# A minibinder against a winged helix domain protein

The target is a winged helix DNA-binding domain-containing protein from the fungal family Mycosphaerellaceae.

Target sequence: MSAASTNAQRLGIAQSTLQSANSTLTPRPTSSGIPATLQPLPPQHQVPHDPIIDIIPHPRLRFNVLRAIAAQQIDAAAISRDLRASGAMENLQGQWQRGGLVVWSSPEQLASWELSAAFVLKWSFLLQGCEDFLQATNAWRSRRGERLFPQSINSTR

The binder is a 75-residue design with four helices.

Starting sequence: SSKKIRKKNLKQNANFIKEYFDSNESKISLSDLADILFAAKDVFESEKELKDFMKKLEKKYPDEVKYIKKKFFKN

Co-folded model of the target and the binder:
Amino acid sequence: MSAASTNAQRLGIAQSTLQSANSTLTPRPTSSGIPATLQPLPPQHQVPHDPIIDIIPHPRLRFNVLRAIAAQQIDAAAISRDLRASGAMENLQGQWQRGGLVVWSSPEQLASWELSAAFVLKWSFLLQGCEDFLQATNAWRSRRGERLFPQSINSTR
Amino acid sequence: SSKKIRKKNLKQNANFIKEYFDSNESKISLSDLADILFAAKDVFESEKELKDFMKKLEKKYPDEVKYIKKKFFKN
């Protein structure tokens, strides 16, 4: 079962809805049983969006993306495509492509996730306040001896 | 305005890519360089700014950039 499907089940999102490009998350009477990393934010109930956003275990990133979509600062279709890009890509004759977000273990835990280089370099302005996600990402990259991302997204203003 | 914020966001991204490339923590891999090249095409607003950054990459890593362009941009 994919990470997205597992987190969708925790949020009460049907698998058919998860395949939808545009919906709002249905409010639930209680959030018991939903991990803190997945607790829905008000914009998820108010702004039509790709439900792939709802399953990211990082409230600040979900907020930043939804705010940017609502303010027409980003192309909603473009970020949906990039978020849905699998981290596990087949080698295409020497091509090394890792897209979207990668999940190594328990999908509700932020430490299990890694932002792909393709995502970070294209969408870094959305990572304002997401230094912990960059730290989790750099921990995985450090294990592979890969170049680490700068942590100061907004220090330059 | 929305347009002003979008330009600021793209400039922030471009600066982040430059900072990531200029990091002297380790030698850049082919994978990292390819990720930079693919992202730069989407993020740099100015054709001049993109061209200048590409010249910088080609000066520092001429064989690697040539290889990546042949493998990933002609396919």

The site centres on the target's helical stretch from A117 to F125, together with R141 and the loop from R147 to I153. Target Q73 and W96 lie at the margins. Each trial makes substitutions in the parent sequence, the best design up to that point, and is compared with it. All structures and binding outcomes here are computational estimates, and none has been measured.

## Helix 1 and the loop that follows it

Trial 1 makes N13L and K71D, and predicted affinity falls steeply. Binder N13, in helix 1, hydrogen-bonds to target S124 and to the backbone of L121, K122, S124 and F125, while K71 only grazes target Q93. The variant has no reliably modelled binding position. Leucine cannot form side-chain hydrogen bonds, which makes N13L the likelier cause, though the two substitutions are not separated.

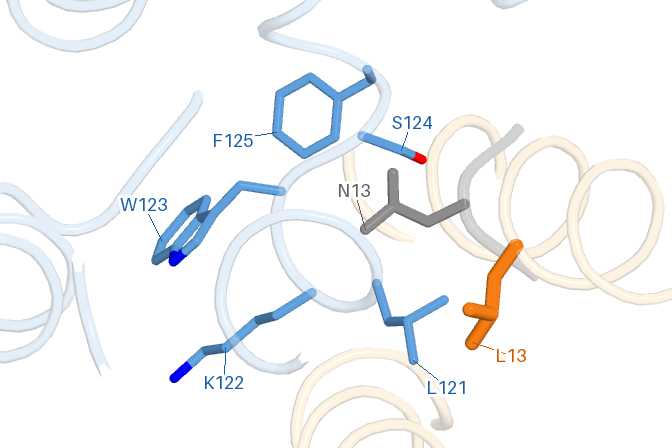
N13L laid onto the parent's pose near target L121 to F125, with the old side chain gray, the new one orange and target residues blue. Throughout, dashed lines are the polar contacts of just the one model drawn; only those that persist from model to model count as bonds in the text.

Trial 2 makes N9L and N24S, and the predicted effect is positive. In helix 1, N9 touches target F125, whereas leucine reaches both F125 and Q73, plausibly a better nonpolar partner for the aromatic ring. In the loop, N24 hardly meets target R147, while S24 rests against it and forms a backbone hydrogen bond. Binder Q12 loses its packing with F125, and S23 a hydrogen bond to R147. Either substitution could supply the gain, and both enter the parent sequence.

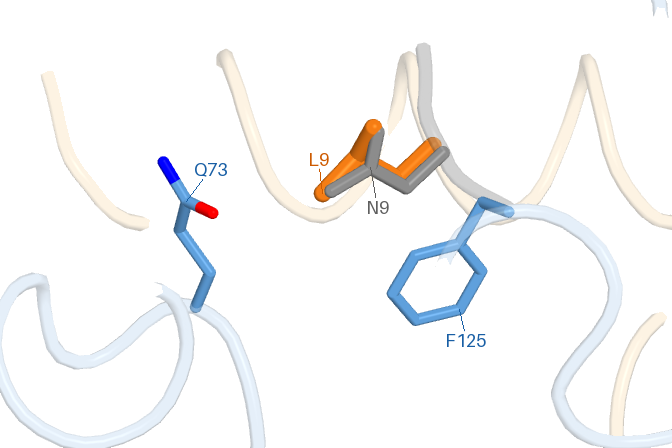
N9L beside target Q73 and F125.

Trial 3 makes Q12K and S26K, which are predicted to be harmless but no help. Binder Q12 skims target N154 to T156, and lysine settles against N154. K26 keeps the backbone hydrogen bond of S26 to target R147, packs along G145 to R147 and bonds to the G145 backbone. These added contacts bring no evident benefit, and the parent sequence stays.

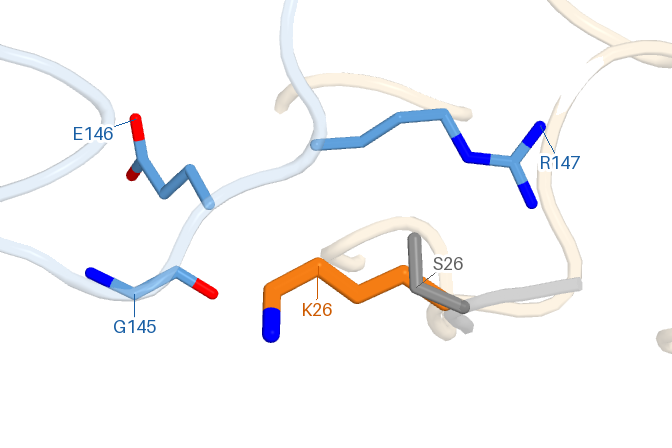
S26K beside target G145, E146 and R147.

Trial 4 makes N13F and S23R, with a strongly negative predicted effect. No dependable complex emerges, so the explanation rests on the parent. Phenylalanine puts a bulky ring where N13 bonds to target S124 and the nearby backbone. Arginine replaces a serine that just brushes target R147 and L148, bringing like charges together. Either could be responsible, and neither is kept.

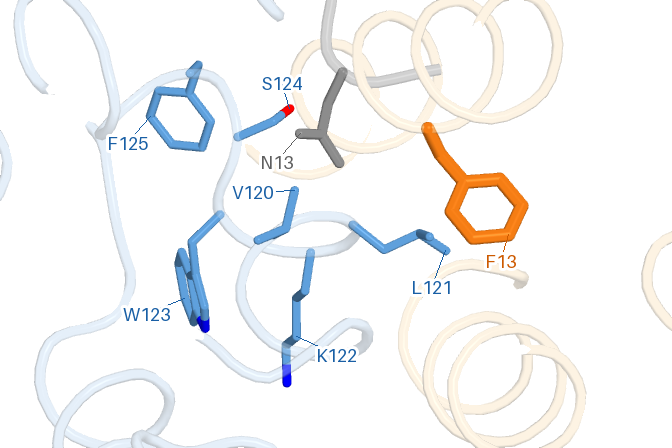
N13F beside target V120 to F125.

Trial 5 makes F16D and S23T, a pair predicted to be very harmful. Binder F16 lies among target V120, L121, S124, P150 and I153, a mostly hydrophobic patch. Aspartate offers only a hydrogen bond to S124, and T23 has no lasting contact. Binder N13 also loses bonds to the L121 and S124 backbone. Replacing a well-packed ring with a small charged group probably accounts for much of the drop.

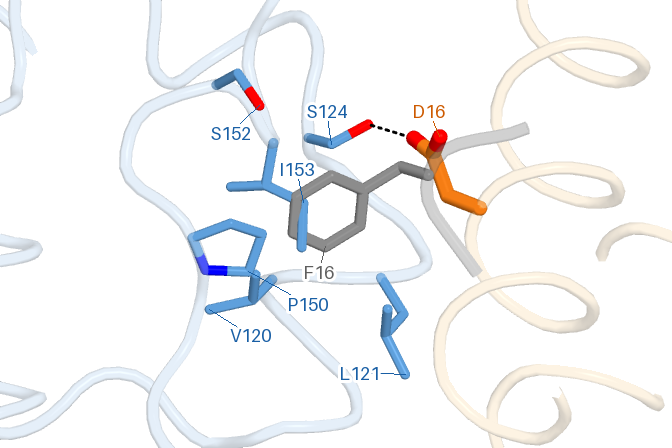
F16D among target V120, L121, S124, P150, S152 and I153.

## Contacts around target L121, R147 and Q73

Trial 6 makes S24Q and A39Y, and predicted affinity falls sharply. Binder A39, in helix 2, sits against target L121, but tyrosine lies against A118 and K122 instead, perhaps because the ring does not fit the original space. Q24 loses the hold of S24 on target R147. Binder S23 takes over those contacts, while I28 loses its own with R147. The parent sequence keeps both small residues.

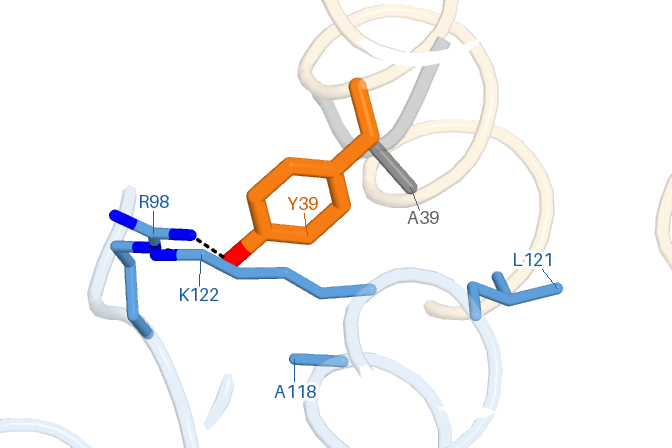
A39Y near target R98, A118, L121 and K122.

Trial 7 makes Y20F and I28L, which are predicted to be helpful. Binder Y20, in helix 1, packs against target L121, R147, F149 and P150 and hydrogen-bonds to R141. Phenylalanine gives up the R141 bond, keeps the packing and the backbone bond to R147, and adds L148. Loop residue 28 meets R147 as either isoleucine or leucine. This suggests that the ring matters more than its hydroxyl, although I28L may share the credit. Both join the parent sequence.

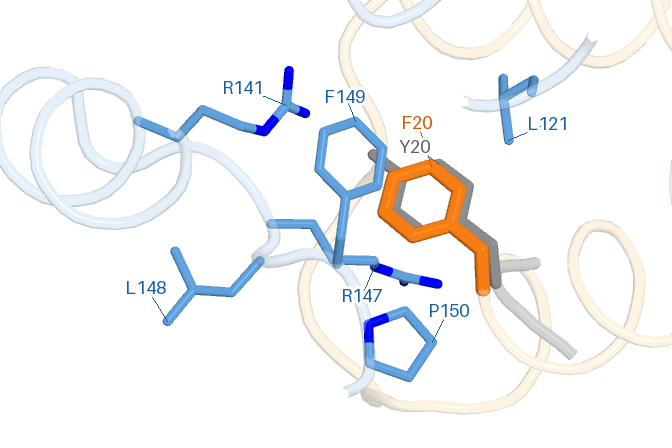
Y20F among target L121, R141 and R147 to P150.

Trial 8 makes I5V and Y61I, and the predicted effect is negative. Binder residue 5 still meets target Q73, now with a shorter side chain. Loop residue Y61 has only a glancing contact with target R147, and isoleucine has no steady one. Binder F20 also loses its contact with target P150. That may reflect looser packing, but the contacts do not identify the cause, and the variant is dropped.

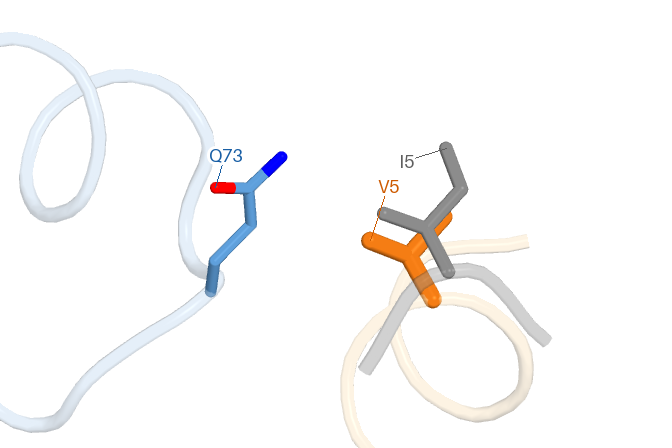
I5V beside target Q73.

Trial 9 makes S26K and E58K, and predicted affinity holds level. K26 again lies along target G145 and E146 and preserves the backbone bond to R147, which needs no particular side chain. Residue 58, in helix 3, has no steady target contact with either charge. Binder S23 replaces S24 against R147, and the parent sequence is unchanged.

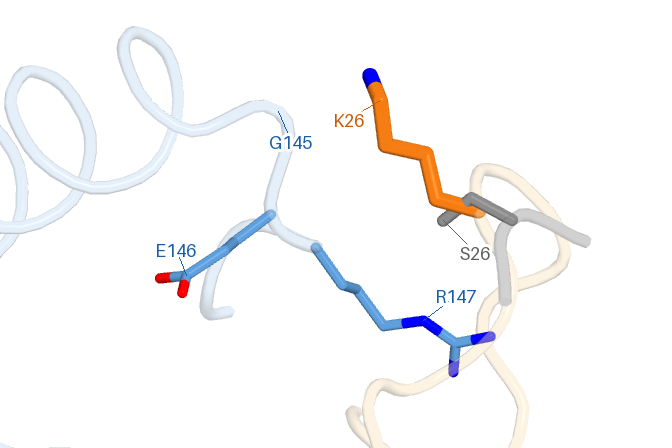
S26K alongside target G145, E146 and R147.

## Target S124 and the flanks of the interface

Trial 10 makes N13S and E58K, with a neutral predicted effect. Serine gives up the packing of N13 and its bonds to the target backbone at L121, S124 and F125, but still hydrogen-bonds to S124 and reaches the K122 backbone. K58 stays clear of the target, and binder D42 gains a salt bridge with target R98. Set beside the leucine and phenylalanine variants, this suggests that position 13 suits a small hydrogen-bonding side chain. The parent retains N13.

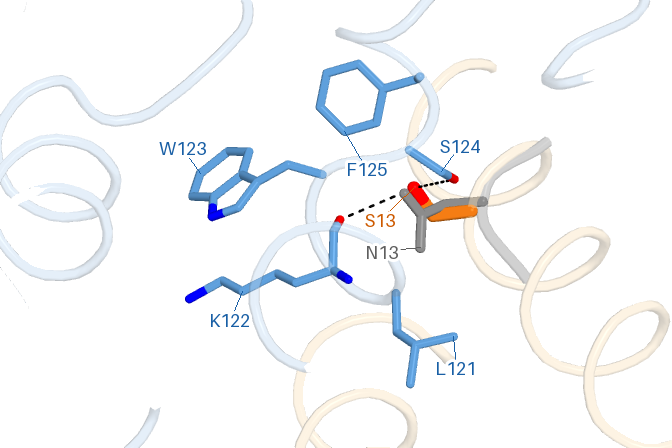
N13S beside target L121 to F125.

Trial 11 makes K71R and F72M, and predicted affinity hardly moves. In helix 4, K71 skims target E90 and G94, and F72 packs against E90 and W96. Neither replacement keeps a steady contact, so this end of the binder appears to contribute little. The parent sequence stands.

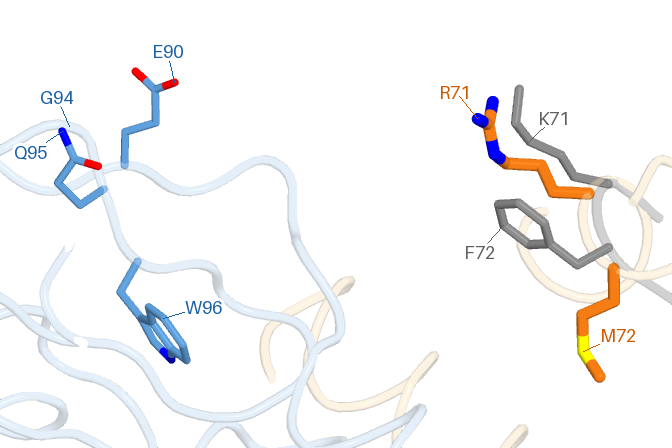
K71R and F72M near target E90, G94, Q95 and W96.

Trial 12 makes E19L and F21Q, and the predicted effect is strongly negative. Leucine keeps the packing of E19 against target P150 but loses its hydrogen bond to S152. Q21 retains the backbone bond to target R147, while binder N13 loses one to L121. These changes seem modest for so large a fall. F21 may support the binder's own fold, but that is an inference, and the substitutions are not separated.

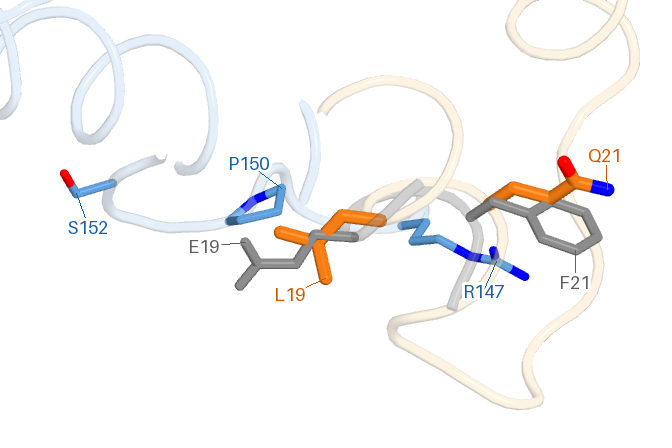
E19L and F21Q near target R147, P150 and S152.

Trial 13 makes S31P and I36A in helix 2, and both together are predicted to be harmless. Proline meets target W96 as serine does, and is often tolerated near the start of a helix. Residue 36 stays at the fringe of target L121, while binder A39 and V43 gain contacts with K122. With no predicted advantage, the pair is not carried forward.

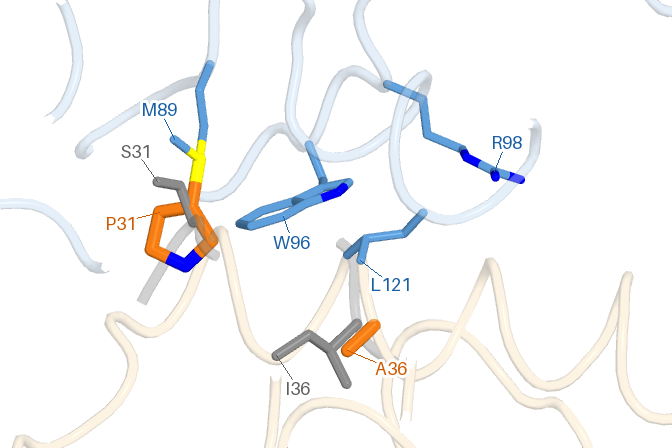
S31P and I36A near target M89, W96, R98 and L121.

## Helices 1 and 2 along the target surface

Trial 14 makes F16M and F21E, and predicted affinity drops far below the parent's. The variant cannot be placed on the target with confidence. Methionine is hydrophobic but lacks the flat ring that F16 sets among target V120, L121, F149, P150 and I153. Glutamate puts a charge at position 21, whose only target contact is a backbone bond to R147. Lost packing at the interface or within the binder could explain the result.

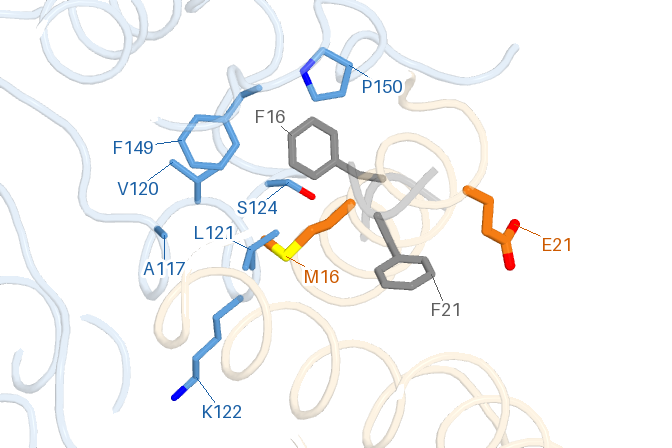
F16M and F21E laid onto the parent's pose, near target V120, L121, S124, F149 and P150.

Trial 15 makes I5Y and F38H, with essentially no predicted effect. Tyrosine meets target Q73 as isoleucine does, so there seems to be room for a larger side chain at position 5. In helix 2, histidine loses the contact of F38 with target W96, which suggests that this aromatic pairing is dispensable. The parent sequence remains as it is.

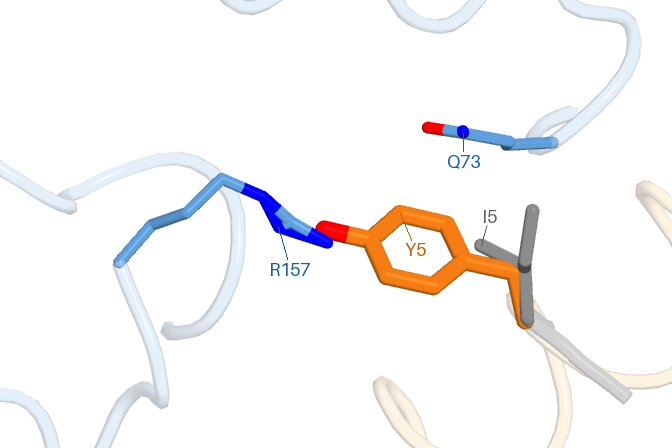
I5Y near target Q73 and R157.

Trial 16 makes S23P and D35V, which are predicted to be severely harmful. Binder D35, in helix 2, forms a salt bridge with target R98 and packs against W96, A117 and A118. Valine loses R98 and W96 while picking up L121. P23 has no steady contact and may distort the end of helix 1. The whole binder shifts, pulling F20 off target L121 and L9 off Q73. Either substitution could drive the move.

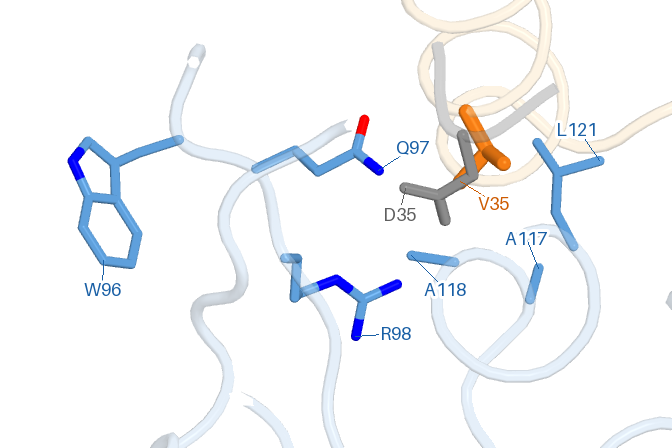
D35V among target W96, Q97, R98, A117, A118 and L121.

Trial 17 makes F16Y and F20M, and predicted affinity plunges. Both phenylalanines pack against target L121, F149 and P150, and without them no convincing binding position is found. Tyrosine adds a hydroxyl in largely nonpolar surroundings, while methionine replaces a rigid ring with a flexible chain. Both are conservative substitutions, so this patch appears sensitive to shape as well as hydrophobicity.

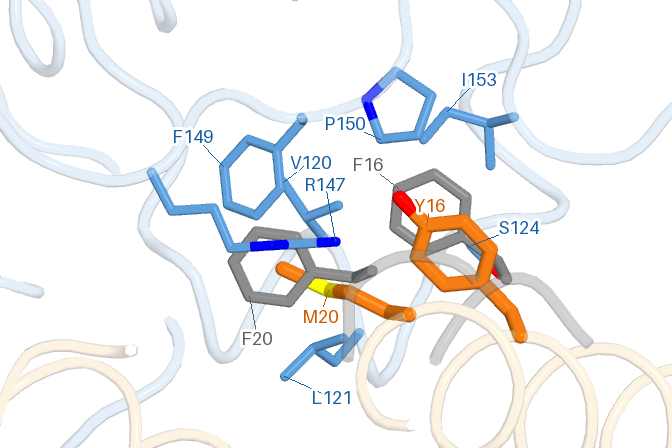
F16Y and F20M among target V120, L121, S124, R147, F149, P150 and I153.

Trial 18 makes F20Q and E25Q, with a large negative predicted effect. Glutamine at position 20 still touches target L121 and hydrogen-bonds to R147, but no longer packs along R147 to P150. Binder F16, E19 and F21 also lose contacts with that loop. Since E25 only grazes R147 before its substitution, the missing ring is the more plausible cause.

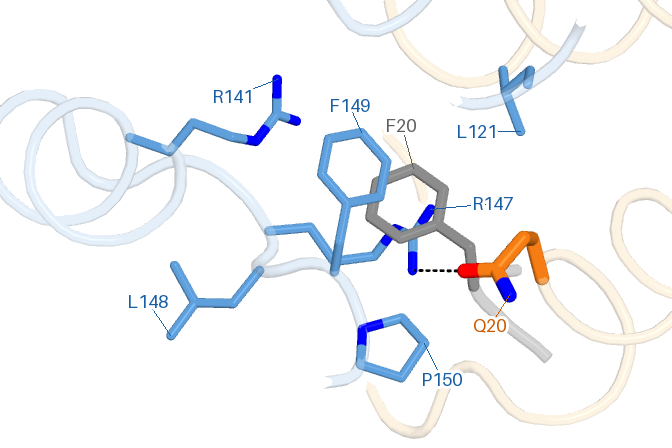
F20Q among target L121, R141 and R147 to P150.

Trial 19 makes S23I and I36W, and the pair is predicted to be very harmful. Tryptophan presses against target L121, which I36 scarcely reaches, and I23 has no steady contact. Meanwhile binder F20 loses L121, F16 loses F149 and E19 loses P150. The large indole may displace helix 1. However, every variant altered at S23 fares badly, always with a second substitution, so S23I may also matter.

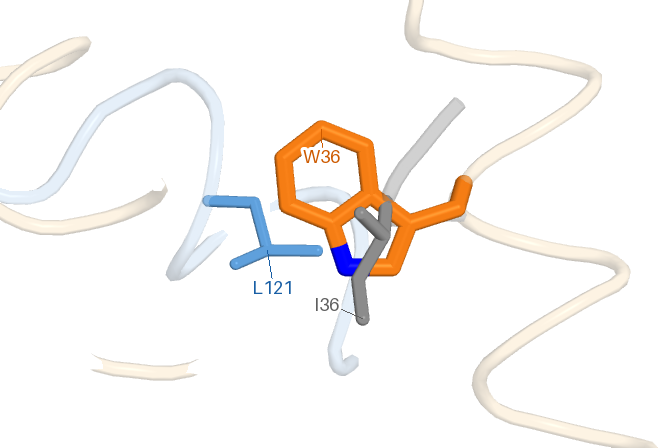
I36W beside target L121.

## The complex as a whole

The best design is the one from trial 7, carrying N9L, Y20F, N24S and I28L. Its predicted binding is far better than that of the starting design, and its interface is modelled with confidence.

Final sequence: SSKKIRKKLLKQNANFIKEFFDSSESKLSLSDLADILFAAKDVFESEKELKDFMKKLEKKYPDEVKYIKKKFFKN

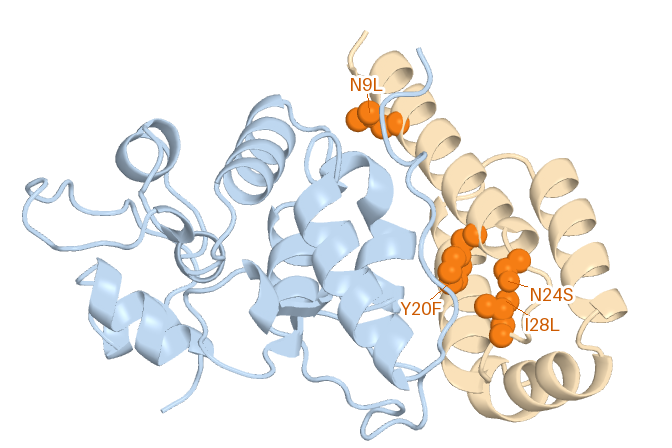
The whole final complex, with the target pale blue, the binder pale orange and side chains that differ from the start as orange spheres.

## What this target wants from a binder

The predictions favor an interface carried by helix 1, with phenylalanines at binder positions 16 and 20 covering the hydrophobic patch around target L121, F149 and P150. Position 13 suits a small hydrogen-bonding residue, asparagine or serine, facing target S124 and the adjacent backbone. Leucine at position 9 covers target F125 and Q73. In the loop, the favored S24 and L28 lie against target R147, which the binder also holds through backbone hydrogen bonds.

Because the substitutions come in pairs, single-position preferences remain inferences. The predictions favor keeping E19 near target S152, D35 opposite target R98, and F21 and S23 as they are. They disfavor hydrophobic residues at 13, replacing either central phenylalanine with a polar or flexible side chain, and bulky rings at 36 or 39, where helix 2 approaches target L121. Positions 12, 26, 31, 38, 58, 71 and 72 tolerate the substitutions tried, but extra contacts at these margins bring no predicted gain.